# Designing a minibinder against a DUF1540 domain

The surface covered by the binder consisted of two short helical segments and their neighboring loops on the target, a DUF1540 domain-containing protein from Eubacteriales. It offered several glutamates, a glutamine and a glycine-rich stretch with accessible backbone.

Target sequence: MPKLNCCANNCTHNSENYCCRNQIDVGGENATHSGGTCCESFQESDGSFTNSIQSPNTNLSIACNATNCIHNSNCQCDAESVSVSGVSACTSEQTECSSFYAR

Starting binder, 93 residues: SNPADEIILEAIKLIRILLKKAKKIPPEIRRELERRIEEIERKVRRGEGISREDALNLQADARMASREAAKEGLQPEGIRRIFELIKEFLKRQ

Structure prediction before any mutation:
């Protein structure tokens, strides 16, 4: 399970750059570079509700449709560590897997 | 043009508004997205229909542009609608 650093600070699941989900989904069908990917599990926080009982995970399962990535094995990420960018994102489409590397 | 093509053409109208408002999008990203739009519009004019691959490439180019707009503090109301329309087209394929 990859170690995840997530910079999508507006995501309700983000806790100090960790993710509180056990699994995320990364989109990027036919991506040829990292810009073609995104975190489909992103959910914008509206600031009026926080889940203070969420447990941040240093490692989690990453399902991924970016089959051109060298880390993709049967739509699962086998990278040692993964970084997701998306500072100021308000939608999943504004996040990006920065660890994507084309075959 | 068929109804599915109209979905993508609507997304293109919104992308053009994004491009007009977001002045600081890097030229290479802007140029690539504009080229994509022109290719798609030419296909529609020739009666060729928009492929799944065309829509996926438009999605990727639009994602990059919207991320640059977000960096300069721009989140125009139509950004979410762009991606909703592209996803709707992809569902029909």
């Amino acid at each position: 399970m990859p170690k995840l650093n997530c910079c999508a600070n507006n995501c309700t699941h983000n806790s100090e750059n960790y993710c509180c989900r056990n699994q995320i989904d990364v989109g990027g069908e036919n991506a040829t570079h990292s810009g073609g990917t995104c975190c489909e599990s992103f959910q914008e926080s509206d600031g009026s509700f926080t889940n203070s009982i969420q447990s941040p995970n240093t490692n989690l399962s990453i399902a991924c449709n970016a089959t051109n990535c060298i880390h993709n094995s049967n739509c699962q990420c086998d990278a040692e560590s993964v970084s997701v960018s998306g500072v100021s994102a308000c939608t999943s489409e504004q996040t990006e897997c920065s660890s994507f590397y084309a075959r | 043009s068929n109804p599915a093509d109209e979905i993508i053409l609507e997304a293109i109208k919104l992308i053009r508004i994004l491009l007009k408002k977001a002045k600081k999008i890097p030229p290479e990203i802007r140029r690539e997205l504009e080229r994509r739009i022109e290719e798609i519009e030419r296909k529609v004019r020739r009666g060729e229909g928009i492929s799944r691959e065309d829509a996926l490439n438009l999605q990727a180019d639009a994602r990059m542009a919207s991320r640059e707009a977000a960096k300069e503090g721009l989140q125009p109301e139509g950004i979410r609608r762009i991606f909703e329309l592209i996803k709707e087209f992809l569902k029909r394929q």

The binder faced this surface with helix 3, helix 4 and the loop between them. Helix 3 ran past target E29 and H33 to C38 and on to E93 to E96, while the loop and helix 4 reached target E40, E44, S88, C90, E93 and Q94.

All structures and binding outcomes here were computed, and none was measured. Each design was made from the best one so far, called the template, and compared with it.

## 1. L56Y

Binder L56, on helix 3, lay against target E29. A note on L56Y: it improved predicted affinity for the target, and this design became the template.

The tyrosine rested on target N30 instead. Salt bridges from binder R52 to target E29 and from binder K87 to target E40 disappeared, so they were apparently dispensable. The broad ring may have suited the loop around N30 better than leucine did.

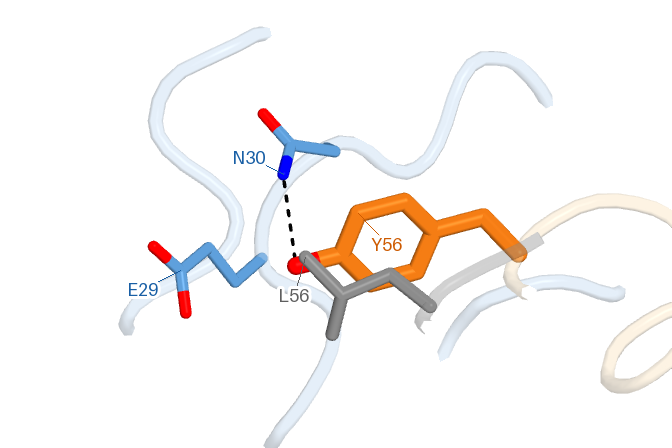
L56Y beside target E29 and N30, with the old side chain in gray, the new one in orange and target residues in blue. These views use one predicted model apiece and draw its polar contacts as dashes; a bond that most other predictions lack is treated as absent in the text.

## 2. R63Y

Binder R63, on helix 3, hydrogen-bonded to the backbone of target G36, lay against C38 and E93, and formed a salt bridge with E93. The R63Y substitution sharply reduced predicted affinity, and the template stayed unchanged.

The variant could not be placed reliably on the target. Tyrosine lacks arginine's charge and flexible reach, which probably mattered beside a glutamate.

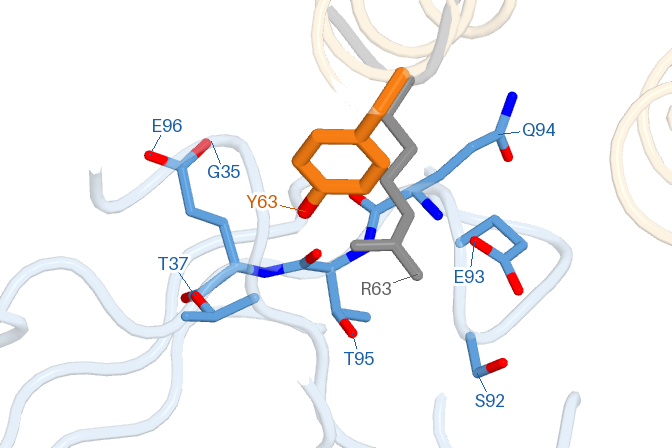
R63Y laid onto the template's pose, with target G35, T37 and S92 to E96.

## 3. S66L and F83Y

Binder S66, on helix 3, made a backbone hydrogen bond to target Q94, and binder F83, on helix 4, rested on target E93. I'd call the pair a heavy loser for predicted binding, and it was dropped.

No dependable arrangement of the complex emerged. Both mutations added bulk near target E93 and Q94, so crowding was plausible, but this design could not separate their effects.

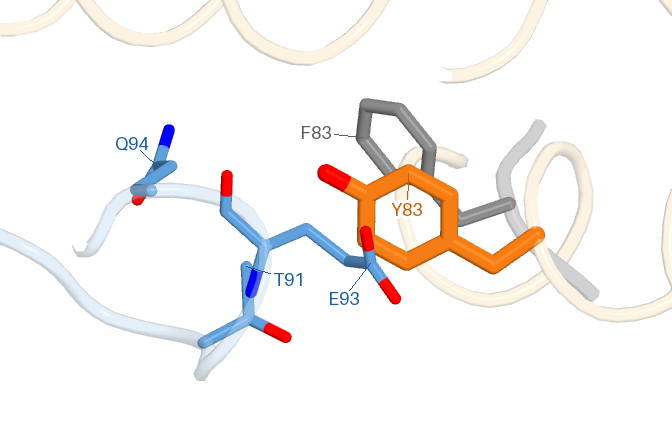
F83Y laid onto the template's pose, with target T91, E93 and Q94.

## 4. R63F and K87S

Binder R63 and K87, the latter on helix 4, both formed salt bridges with target E93, and R63 also contacted G36 and C38. The R63F and K87S variant, modelled against the target, showed a large loss in affinity and was set aside.

Its position on the target was uncertain. Removing both positive partners of E93 was a likely cause. The result echoed R63Y, although the share due to K87S remained unknown.

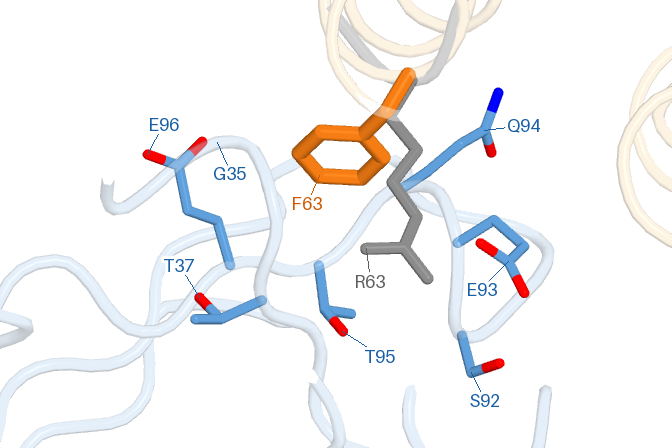
R63F superimposed on the template's pose, with target G35, T37 and S92 to E96.

## 5. Q75V

Binder Q75, in the connecting loop, hydrogen-bonded to target Q94 and the backbone of S88, and leaned on C90. The Q75V form of the binder was predicted to grip the target far less tightly, so Q75 stayed.

The modelled complex was too doubtful to reveal new contacts. Valine is short and has no amide, so it presumably could not bridge target S88 and Q94.

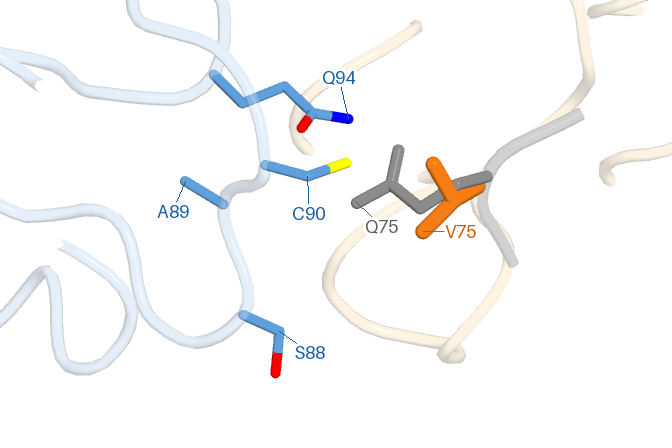
Q75V with target S88, A89, C90 and Q94.

## 6. A60M

Binder A60, on helix 3, only grazed target G35 and G36. A note on A60M: it improved computed affinity, and it joined L56Y in the template.

Methionine settled against target G36, and binder S66 gained packing against target Q94. Glycines leave their backbone exposed, and a larger nonpolar side chain may have covered this patch better than alanine.

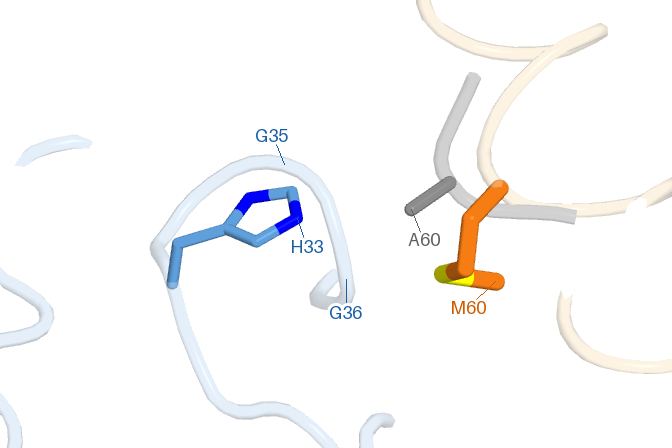
A60M with target H33, G35 and G36.

## 7. R67D

Binder R67, on helix 3, hydrogen-bonded to the backbone of target G35, T37, E93 and T95, lay along Q94 and formed a salt bridge with E96. The R67D substitution greatly reduced predicted affinity and was not kept.

No trustworthy binding geometry was found. Aspartate was probably too short to span the site, could not donate the same hydrogen bonds, and brought a negative charge toward target E96.

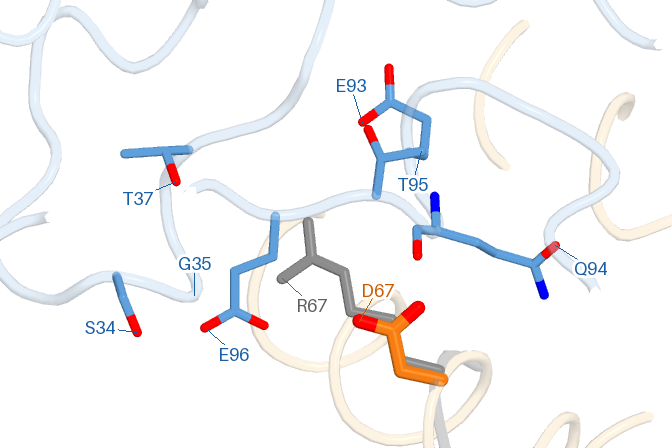
R67D laid onto the template's pose, with target S34, G35, T37 and E93 to E96.

## 8. R67Q

Binder R67, which linked the backbone around both target helices, was next changed to glutamine. I'd call R67Q a loser for predicted binding by a wide margin, and the template kept its arginine.

Placement was again unreliable. Glutamine is neutral and can donate hydrogen bonds, so avoiding a negative charge was not enough. The site seemed to need arginine's length and positive guanidinium group.

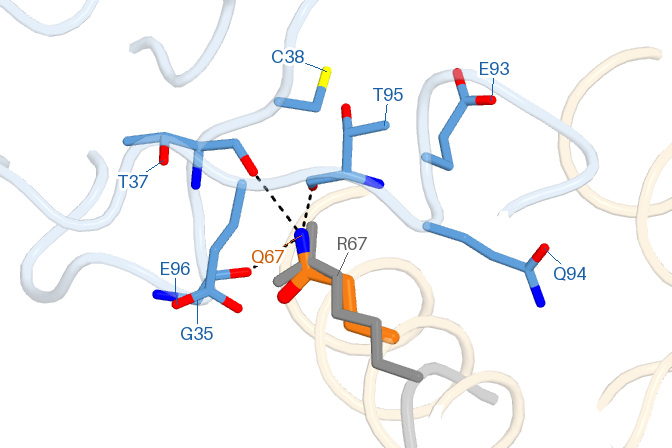
R67Q with target G35, T37, C38 and E93 to E96.

## 9. A70D

Binder A70, on helix 3, made only glancing contact with target V87, S88 and Q94. Variant A70D, modelled against the target, showed a steep loss in affinity and was discarded.

It had no well-defined bound position. Light contact need not mean spare room, and aspartate may have forced a charge into a confined space.

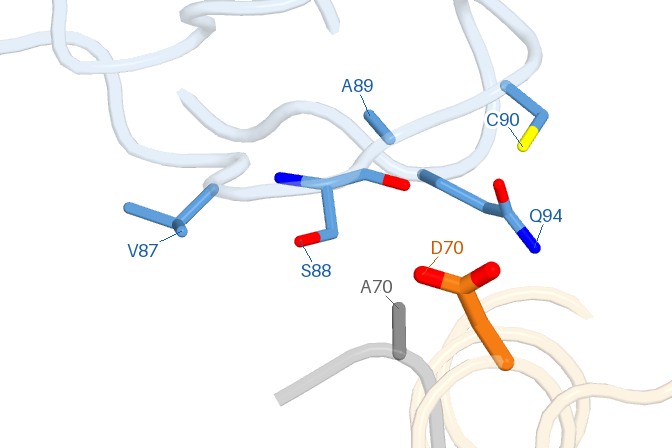
A70D with target V87 to C90 and Q94.

## 10. F83Y

Binder F83, whose ring lay against target E93, was now mutated alone. The F83Y form was predicted to grip the target much less tightly, and the template was retained.

The complex could not be modelled with confidence. The added hydroxyl may have lacked room or a hydrogen-bonding partner. F83Y could thus have accounted for the loss in design 3, leaving the effect of S66L unresolved.

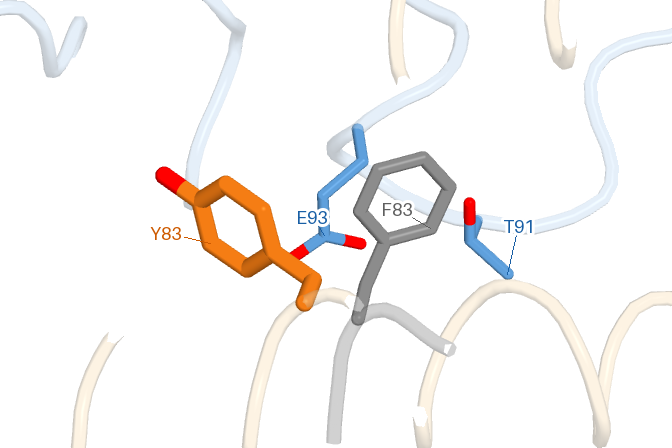
F83Y with target T91 and E93.

## 11. S66D

Binder S66 sat against target Q94 and made a backbone hydrogen bond to it. A note on S66D: it severely weakened predicted affinity and was not carried forward.

No reliable contacts could be read. Aspartate could in principle keep a backbone bond, so the likelier problem was its added size or charge near Q94 on an acidic surface.

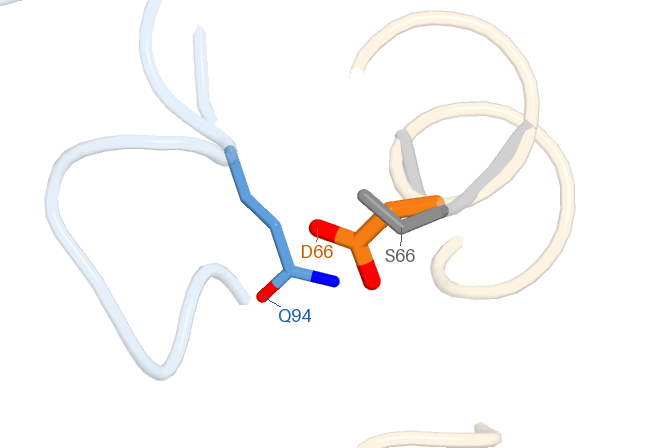
S66D superimposed on the template's pose, with target Q94.

## 12. R67A

Binder R67, with its hydrogen bonds to the target backbone and its salt bridge to E96, was trimmed to alanine. The R67A substitution strongly reduced computed affinity, so the template stood.

Alanine still touched target Q94, and binder M60 gained contact with target H33, but the arginine's polar network was gone. Together with R67D and R67Q, this suggested that the interface depended on that network.

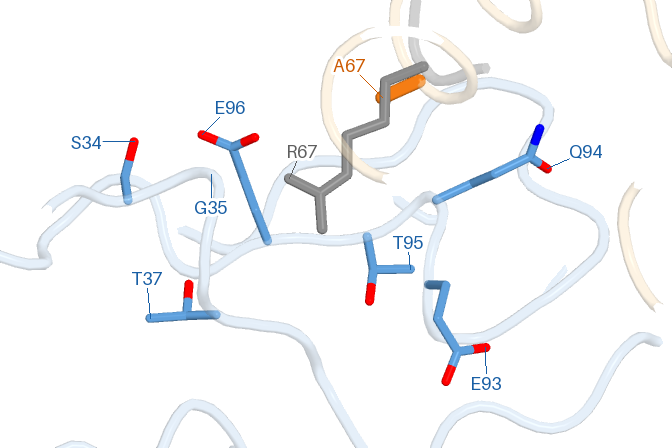
R67A with target S34, G35, T37 and E93 to E96.

## 13. A70V

Binder A70, just within reach of target V87, S88 and Q94, became valine. I'd call A70V a major loser for expected binding, and it was dropped.

The binder found no convincing placement. Because valine is uncharged, bulk offered an explanation common to this result and A70D.

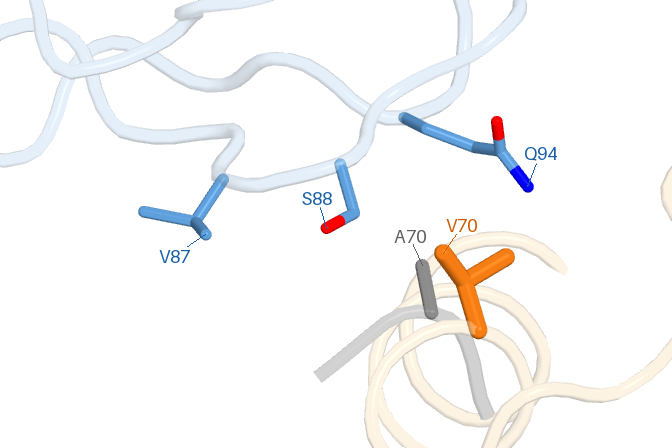
A70V with target V87, S88 and Q94.

## 14. A70G

This mutation removed the methyl group of binder A70, the residue that brushed target V87, S88 and Q94. Variant A70G showed a large loss in predicted affinity, and alanine remained.

Its bound arrangement was uncertain, and the sparse contacts of A70 did not explain the loss. Glycine may have loosened helix 3 or left a small gap. Alanine seemed to combine a small size with support for the helix.

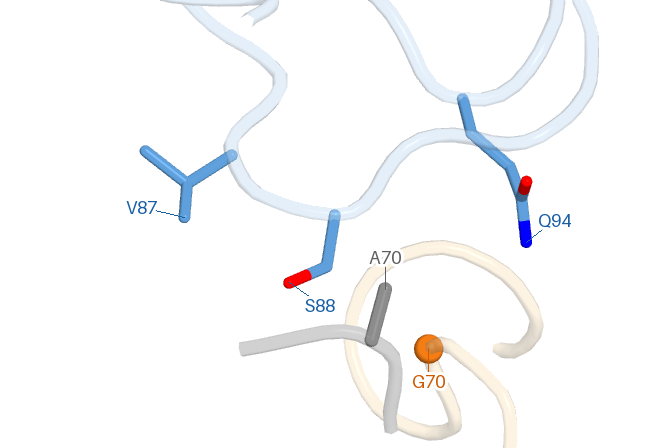
A70G with target V87, S88 and Q94.

## 15. M60I and I79V

Binder M60 rested on target G36, while binder I79, on helix 4, skimmed target C90, T91 and Q94. The form carrying M60I and I79V was predicted to grip the target more tightly, and it became the template.

Binder I60 lightly touched target H33, G35 and G36, and V79 only grazed Q94. These contacts did not explain the gain, and neither mutation could be credited alone. Shorter side chains may have let the helices sit more comfortably.

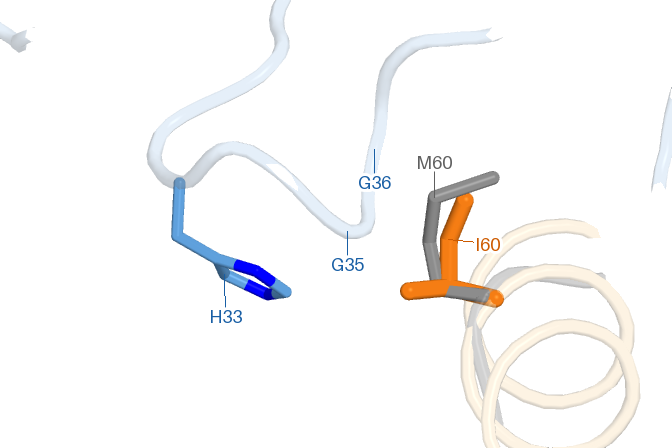
M60I with target H33, G35 and G36.

## 16. Q75L

Binder Q75 still hydrogen-bonded to target S88 and Q94 and lay against C90. A note on Q75L: it greatly weakened modelled affinity and was not adopted.

Leucine made no persistent contact with the target, although binder P76 now met target C90. Leucine is closer to glutamine in size than valine is, so the two results pointed to the missing amide as the likely cause.

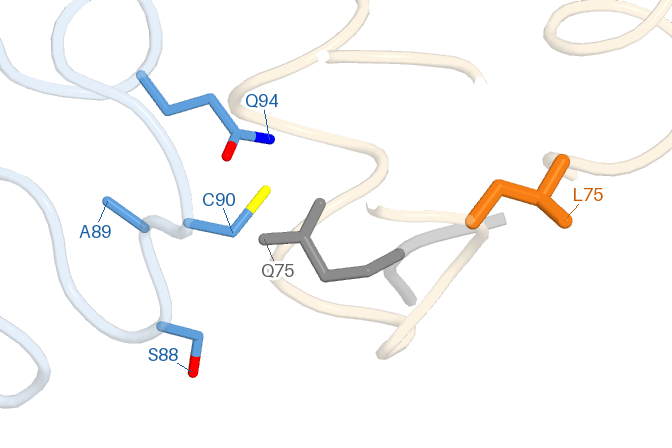
Q75L with target S88, A89, C90 and Q94.

## 17. Y56T and F83R

In this template, binder Y56 only brushed target E29, N30 and A31, while binder F83 lay against E93. Together, the Y56T and F83R substitutions sharply reduced predicted affinity, and neither was kept.

No dependable complex emerged, despite the new positive charge near target E93. Loss of the phenyl ring's fit was plausible given F83Y, but Y56T may also have contributed.

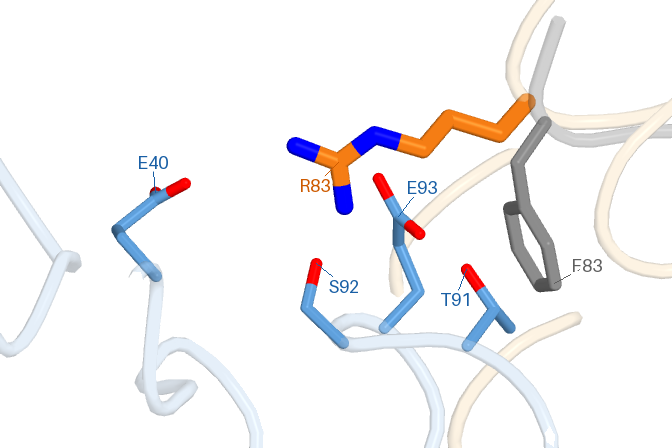
F83R laid onto the template's pose, with target E40, T91, S92 and E93.

## The final design and what the target favored

The best binder was design 15, which carried L56Y, A60I (by way of methionine) and I79V. It was predicted to bind far better than the starting design, and its interface was modelled with confidence.

Final sequence: SNPADEIILEAIKLIRILLKKAKKIPPEIRRELERRIEEIERKVRRGEGISREDAYNLQIDARMASREAAKEGLQPEGVRRIFELIKEFLKRQ

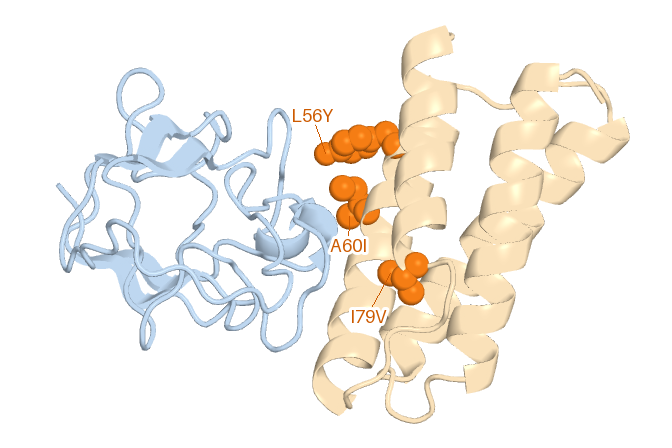
The final complex, with the target in pale blue, the binder in pale orange and side chains that differ from the start as orange spheres.

The predictions favored a polar core that engaged the target's backbone as well as its side chains. Binder R67 tied the two helical segments together and paired with target E96, R63 reached target G36 and E93, and Q75 bridged target S88 and Q94. Binder R80 and K87 kept salt bridges with target E44 and E93, respectively, although neither was tested alone.

Around that core, the binder fared best with a small serine at 66, alanine at 70 and a plain phenyl ring at 83. Predicted gains came at lightly engaged positions: tyrosine at 56 and a nonpolar residue larger than alanine at 60, best as isoleucine together with valine at 79. The predictions argued against aspartate at 66, 67 or 70, replacing the arginines at 63 and 67, putting a nonpolar residue at 75, and making position 70 either larger or smaller.